The target was endoribonuclease YbeY from Gammaproteobacteria.

Target sequence: MTAAVTVDVQIASSVESIPDEKSIHSWIEEAIGSSGRAGESSREISVRVVDEEEGRTLNNQFRQKDKATNVLSFPAVGAGESGLPPELSQALGDIVICGPVVEREAAEQGKEVASHWAHLLVHGTLHLLGYDHEADVDANVMEKLETKILAARGIADPYTEQS

Starting minibinder sequence: LKGISDIDDFVAYKIARLIVRYISLAGPSKEELDKIMDKLFKIYGLDVPSDEEFAEEIMQKVKDASGKSREEKIEIIQEAILRRKLQ

This is the structural model for those sequences.
């Protein structure tokens, strides 16, 4: 099971609430396994945890929004389309999570910070797997899957009004 | 490293991960690695002068790091890419 997903974690944030690397790996592995889009071979994802300045820079460069946001997902380039070798086709891409934003949002929404981390790790992973949140139909599919994954480990539905 | 933007640092990290994976799974020659590194730099828009001598340097760094964790190898290669960019 652990051989099915490689998760590379780079911590570039000083916030204390960051989950340990085993927990980060576990949430990503669960999201991939529950999605129906895992594939049969090893998948690879990176997670970079950043402070607000870097989060702002990346969001501004890649999304044209000059503010930090909670999570950014960067899909990998497909190997066949670019002439890259097949060994690189199993990379899903990168998730960037801004630690200070996660903490602020958890406080504002009255959520346990660990639960908010878990939700954003799952959310970013599902985006890399091709789930989309733009249309109402697509959002319902993605949100139901997120809720199911989180509920399996005792975390309340992040999309309810109680937040 | 001084003179490196957050953007270049992040992009070099992404490329380093792919380089480490490719070396591990394919065992490429320096010529094969040079071609793949050149493609990755172009795909991700990182302006790094690359040649077979640099590819050989990268292969040697991965070999020298054989006892280190995957994350340590990635960081070593990330730094090598960034230092090359600054030359």
């Amino acid at each position: 099971m652990t051989a099915a997903v490689t998760v590379d974690v780079q911590i570039a944030s000083s916030v204390e609430s960051i989950p340990d690397e085993k927990s980060i790996h576990s949430w990503i592995e669960e999201a991939i396994g529950s999605s129906g889009r895992a594939g049969e071979s090893s998948r690879e994802i990176s997670v970079r945890v950043v402070d607000e300045e870097e989060g702002r820079t990346l969001n501004n460069q890649f999304r044209q929004k000059d503010k930090a946001t909670n999570v950014l997902s960067f899909p990998a380039v497909g190997a066949g389309e670019s002439g890259l070798p097949p060994e690189l086709s199993q990379a899903l891409g990168d998730i960037v999570i801004c630690g200070p934003v996660v903490e602020r949002e958890a406080a504002e929404q009255g959520k346990e910070v660990a639960s908010h981390w878990a939700h954003l790790l799952v959310h970013g992973t599902l985006h890399l797997l091709g789930y989309d949140h733009e249309a109402d139909v697509d959002a319902n599919v993605m949100e139901k899957l997120e809720t199911k994954i989180l509920a399996a480990r005792g975390i309340a539905d992040p999309y309810t009004e109680q937040s | 490293l001084k003179g490196i933007s957050d953007i270049d640092d992040f992009v070099a990290y992404k490329i380093a991960r792919l380089i480490v994976r490719y070396i591990s799974l394919a065992g490429p020659s320096k010529e094969e690695l040079d071609k793949i590194m050149d493609k990755l730099f172009k795909i991700y828009g990182l302006d790094v002068p690359s040649d077979e001598e640099f590819a050989e340097e990268i292969m040697q760094k991965v070999k020298d790091a054989s006892g280190k964790s995957r994350e340590e190898k990635i960081e070593i290669i990330q730094e090598a890419i960034l230092r090359r960019k600054l030359q």

Every structure and outcome described here was predicted by computation, and none was measured in an experiment.

## Mutant 1: position 39

We begin with aspartate in place of the binder's Lys39, which ranked about level with the starting design, our first reference. The lysine, on helix 2, had hydrogen-bonded to the backbone of target Gly83 and rested against Leu84. Aspartate made no lasting contact, so those interactions seemed dispensable. The reference stood.

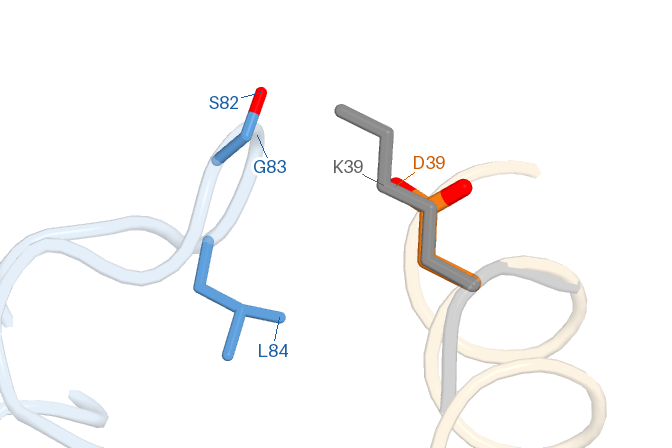
Aspartate (orange) in place of Lys39 (gray), with target Ser82, Gly83 and Leu84 in blue. In every panel, a dashed line is a polar contact in that particular model; the text follows the consensus of the predictions, so the two can differ.

## Mutant 2: positions 14 and 21

Histidine in place of Lys14, together with tryptophan in place of Arg21, was predicted to impair binding. From helix 1, Lys14 had formed a salt bridge with target Asp94, and Arg21 another with target Glu44. Losing them may have hurt, but the mutant could not be placed reliably on the target, and neither substitution could be singled out.

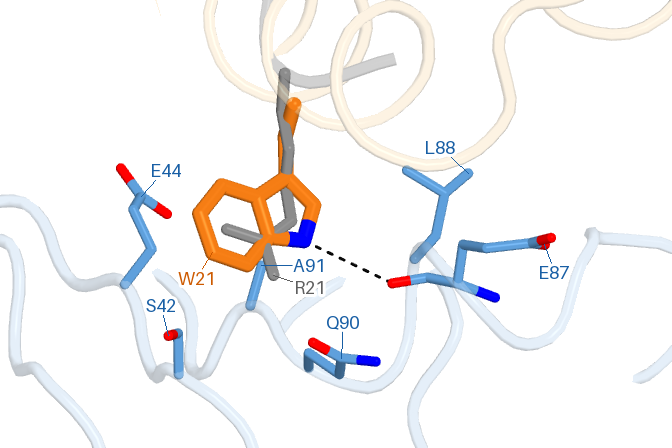
Tryptophan in place of Arg21, with target Glu44, Glu87 and Leu88.

## Mutant 3: positions 43 and 71

With valine in place of Ile43 and histidine in place of Glu71, the ranking hardly moved. The smaller valine kept target Val77 but lost Leu84. Histidine removed a negative charge near target Glu21 and only grazed Val9. A loss and a gain may have cancelled, and the pair was left behind.

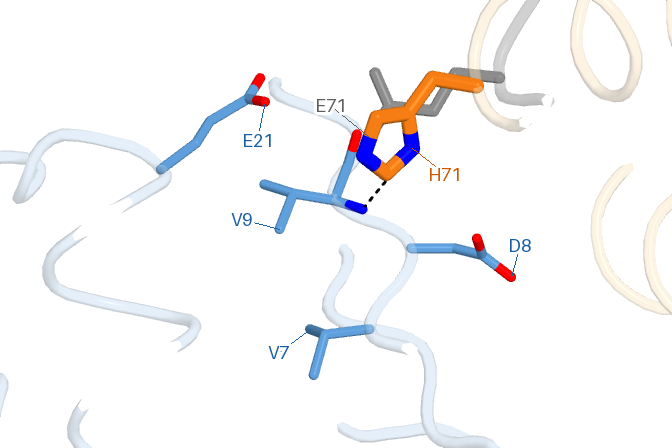
Histidine in place of Glu71, with target Val9 and Glu21.

## Mutant 4: position 14

Arginine in place of Lys14 was predicted to boost binding greatly. It preserved the salt bridge to target Asp94, packed against Phe74, and added hydrogen bonds to the backbone of Phe74 and Pro75. Notice that the charge stayed the same. The gain probably came from arginine's broad guanidinium group, which can engage several partners at once. This mutant became the reference.

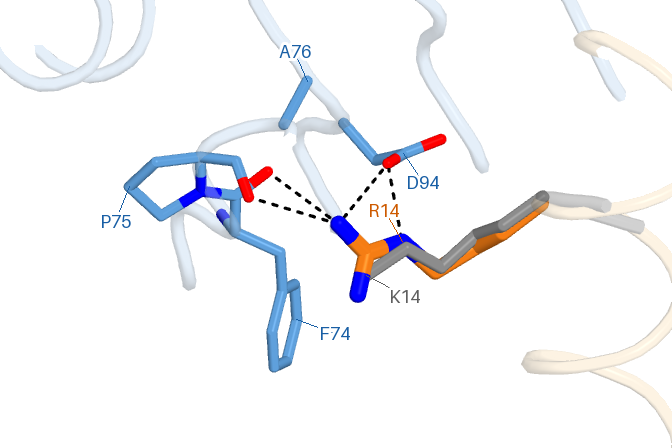
Arginine in place of Lys14, with target Phe74, Pro75 and Asp94.

## Mutant 5: position 43

Next came glutamate in place of Ile43, which ranked about the same and was not kept. Isoleucine had lain against target Val77 and Leu84, whereas glutamate merely brushed Val77. That hydrophobic contact apparently contributed little.

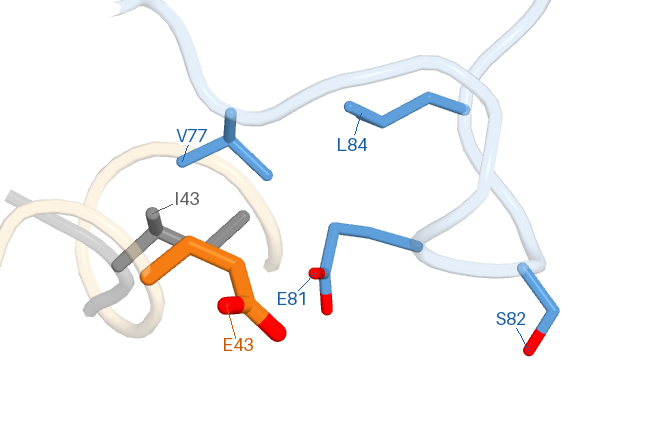
Glutamate in place of Ile43, with target Val77 and Leu84.

## Mutant 6: position 7

Lysine in place of Ile7 left predicted binding essentially unchanged. Lysine gave up target Thr57, stayed against Gln61 and Phe62, and hydrogen-bonded to Gln61 through its own backbone. Meanwhile, binder Phe10 traded target Leu58 for Phe62. It looked like an even exchange, and the reference stayed.

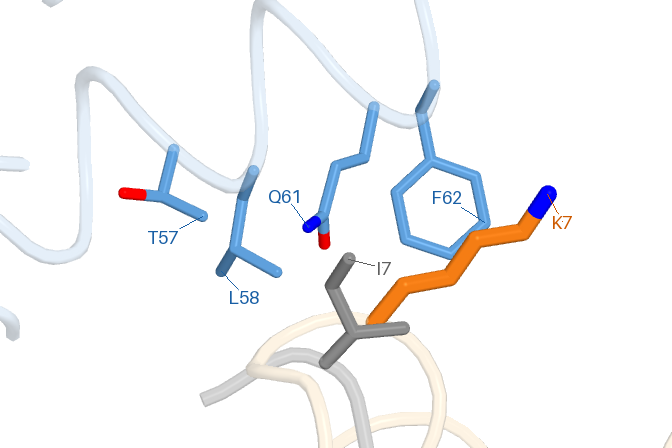
Lysine in place of Ile7, with target Thr57, Gln61 and Phe62.

## Mutant 7: position 36

Valine in place of Ile36 made no real difference to the ranking. Both branched side chains met target Pro85, which suggested that isoleucine's extra carbon was unnecessary there. Ile36 remained.

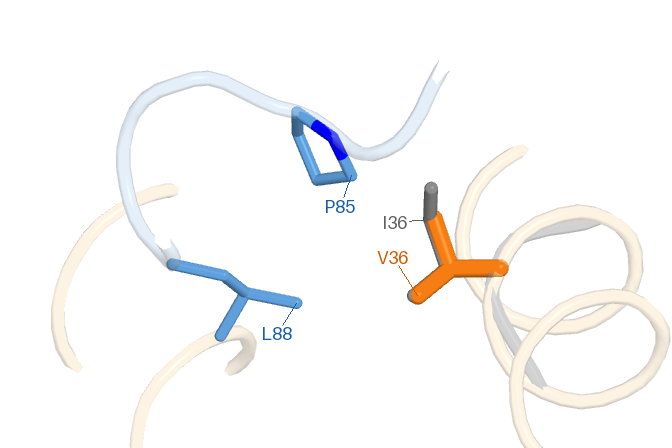
Valine in place of Ile36, with target Pro85 and Leu88.

## Mutant 8: position 71

Lysine in place of Glu71 was predicted to improve binding. The glutamate, on helix 4, had held its negative charge close to target Glu21, and lysine formed a salt bridge with that same residue. Turning repulsion into attraction was the likely benefit, and Lys71 joined Arg14 in the reference.

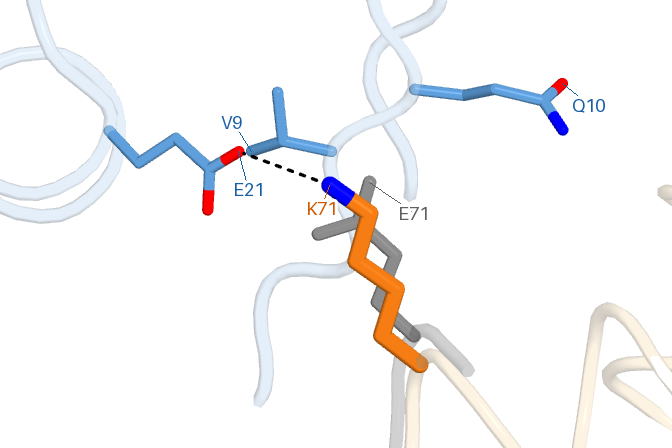
Lysine in place of Glu71, with target Val9, Gln10 and Glu21.

## Mutant 9: position 36

On this new reference, valine in place of Ile36 again ranked about level. Contact with target Pro85 persisted, and binder Tyr22 picked up target Glu87 without evident benefit. The valine was not carried forward.

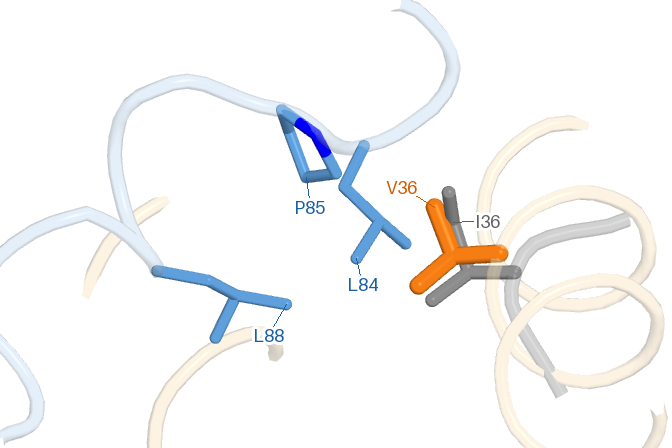
Valine in place of Ile36, with target Leu84, Pro85 and Leu88.

## Mutant 10: positions 10 and 13

The mutant with methionine in place of Phe10 and leucine in place of Tyr13 ranked far worse. Phe10 had nestled among target Arg48, Leu58, Phe74, Asp94 and Val96, while methionine reached only Leu58, Phe62 and Phe74. Tyr13 had covered target Gln10 and Ser46, while leucine scarcely reached Gln10. The flat rings probably fitted the target's strands more fully, though their separate contributions remained unknown.

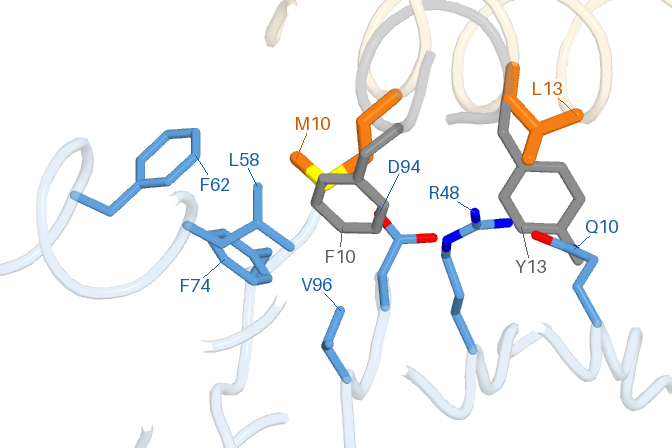
Methionine in place of Phe10 and leucine in place of Tyr13, with target Gln10, Arg48, Phe74 and Val96.

## Mutant 11: positions 21 and 43

Leucine in place of Arg21, paired with valine in place of Ile43, ranked better, and both entered the reference. Leucine retained target Leu88 but surrendered arginine's salt bridge to Glu44 and hydrogen bond to the Glu87 backbone. Valine held target Val77 and let go of Leu84. These losses did not explain the gain, and neither substitution was tested alone.

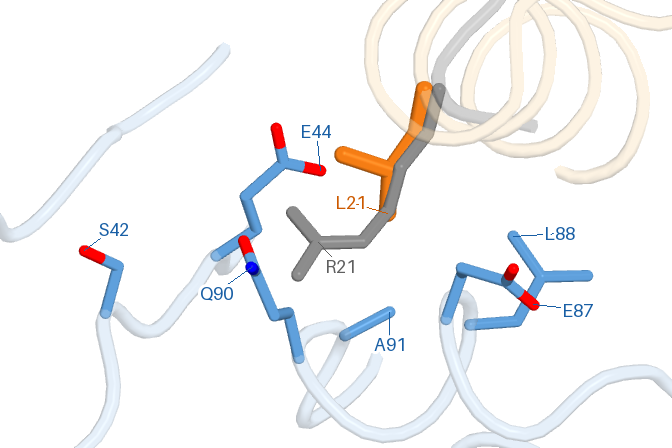
Leucine in place of Arg21, with target Glu44, Glu87 and Leu88.

## Mutant 12: position 14

Valine in place of Arg14 was predicted to diminish binding. Short and uncharged, it still touched target Asp94 but lost the salt bridge and the hydrogen bonds to the Phe74 and Pro75 backbone. Binder Arg17 also lost its bonds to target Asp8 and Gly93. This supported the idea that Arg14 anchored a polar network, and the arginine stayed.

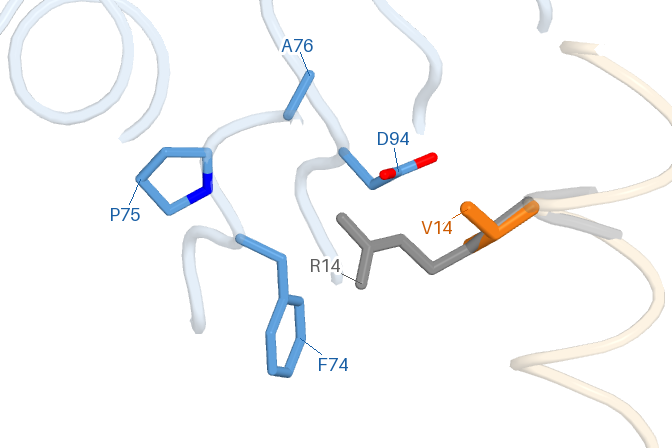
Valine in place of Arg14, with target Phe74, Pro75 and Asp94.

## Mutant 13: positions 21 and 39

Glutamate in place of Leu21 and isoleucine in place of Lys39 together left the ranking much as it was. Glutamate leaned on target Leu88, as leucine had. Isoleucine exchanged the hydrogen bond to target Gly83 for packing against Leu84. Both positions seemed fairly tolerant, and neither substitution was kept.

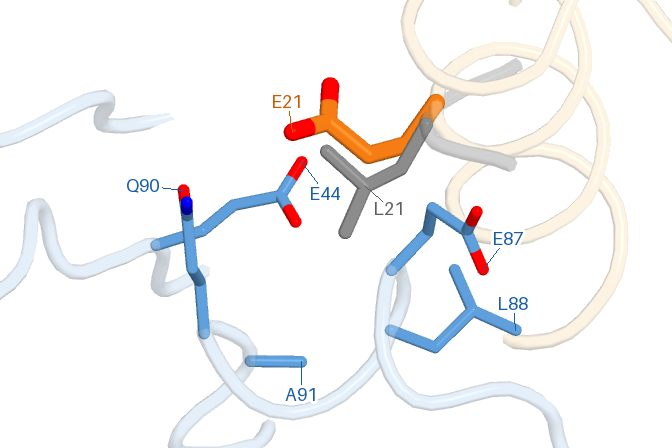
Glutamate in place of Leu21, with target Glu44, Glu87 and Leu88.

## Mutant 14: positions 6 and 7

Combining valine in place of Asp6 with lysine in place of Ile7 was predicted to boost binding, and gave a new reference. Aspartate had sat beside the like-charged target Glu54, whereas valine packed against Glu54, Thr57 and Leu58. Lys7 again made its backbone hydrogen bond to target Gln61, and binder Phe10 and Val11 gained target Phe62.

Recall that Lys7 alone had been neutral on an earlier reference, so relief of repulsion and added packing at position 6 were the likelier causes. The gain came despite the loss of salt bridges from binder Asp9 and Lys71 to target Arg48 and Glu21, respectively.

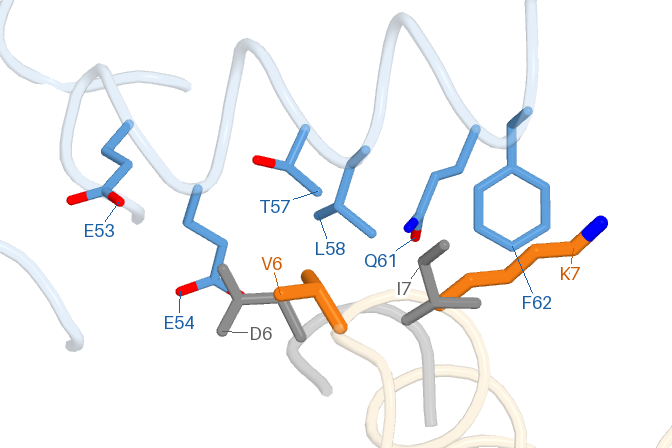
Valine in place of Asp6 and lysine in place of Ile7, with target Glu54, Thr57, Leu58 and Gln61.

## Mutant 15: positions 11 and 26

With tryptophan in place of Val11 and asparagine in place of Ala26, the design ranked worse. Tryptophan reached target Phe74 as well as Phe62, and asparagine hydrogen-bonded to target Glu87, where alanine had simply packed. However, binder Lys7 lost its hydrogen bond, and Phe10 and Leu18 parted from target Phe62 and Leu88, respectively. The added bulk may have disturbed the surrounding fit.

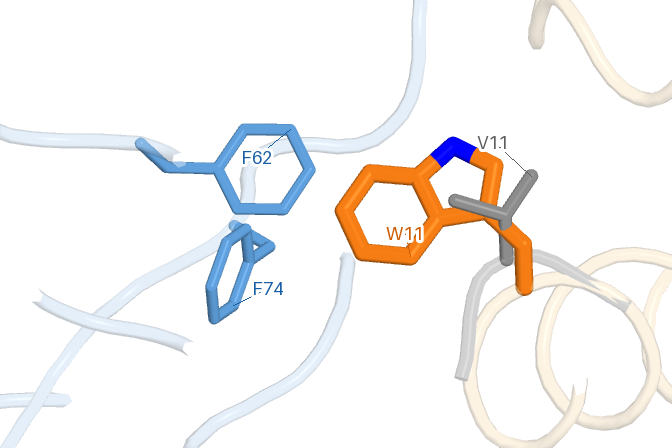
Tryptophan in place of Val11, with target Phe62 and Phe74.

## Mutant 16: positions 14 and 70

Tyrosine in place of Arg14, along with histidine in place of Arg70, was predicted to impair binding severely. Tyrosine lay against target Ala76, Gly93 and Asp94 without arginine's salt bridge or hydrogen bonds. Arg70 had formed salt bridges with target Asp8 and Glu44, but histidine only skimmed Glu44. Removing two positive charges from this acidic surface plausibly caused the drop, though each substitution's share was unresolved.

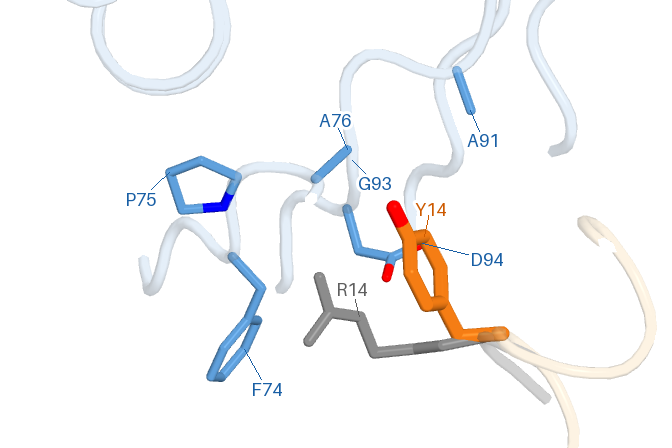
Tyrosine in place of Arg14, with target Ala76, Gly93 and Asp94.

## What YbeY wanted from a binder

The best design overall was mutant 14, which ranked far better than the start. It carried Val6, Lys7, Arg14, Leu21, Val43 and Lys71.

Final sequence: LKGISVKDDFVAYRIARLIVLYISLAGPSKEELDKIMDKLFKVYGLDVPSDEEFAEEIMQKVKDASGKSRKEKIEIIQEAILRRKLQ

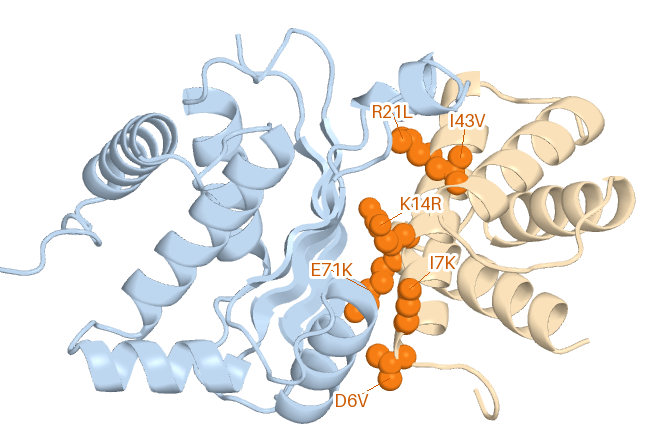
The final complex, with the target pale blue, the binder pale orange and the substituted side chains as orange spheres.

So what did the predictions favor? Binder helix 1 carried most of the interface, and the clearest preference was for arginine at position 14, joining target Asp94 to the backbone of Phe74 and Pro75. The aromatic pair Phe10 and Tyr13 was favored against the target's strands. Binder Arg17 and Arg70 supplied positive charge to target Asp8 and Glu44, although neither was tested alone.

At the edges, the predictions favored a small hydrophobic residue at binder position 6, alongside Lys7, and lysine at 71, although its salt bridge did not persist. Leu21 and Val43 were favored as a pair, while positions 7, 36, 39 and 43 tolerated the single substitutions tried. The things to avoid appeared to be acidic residues facing target Glu54 or Glu21, added bulk at positions 11 and 26 together, loss of the aromatic pair, and replacement of Arg14.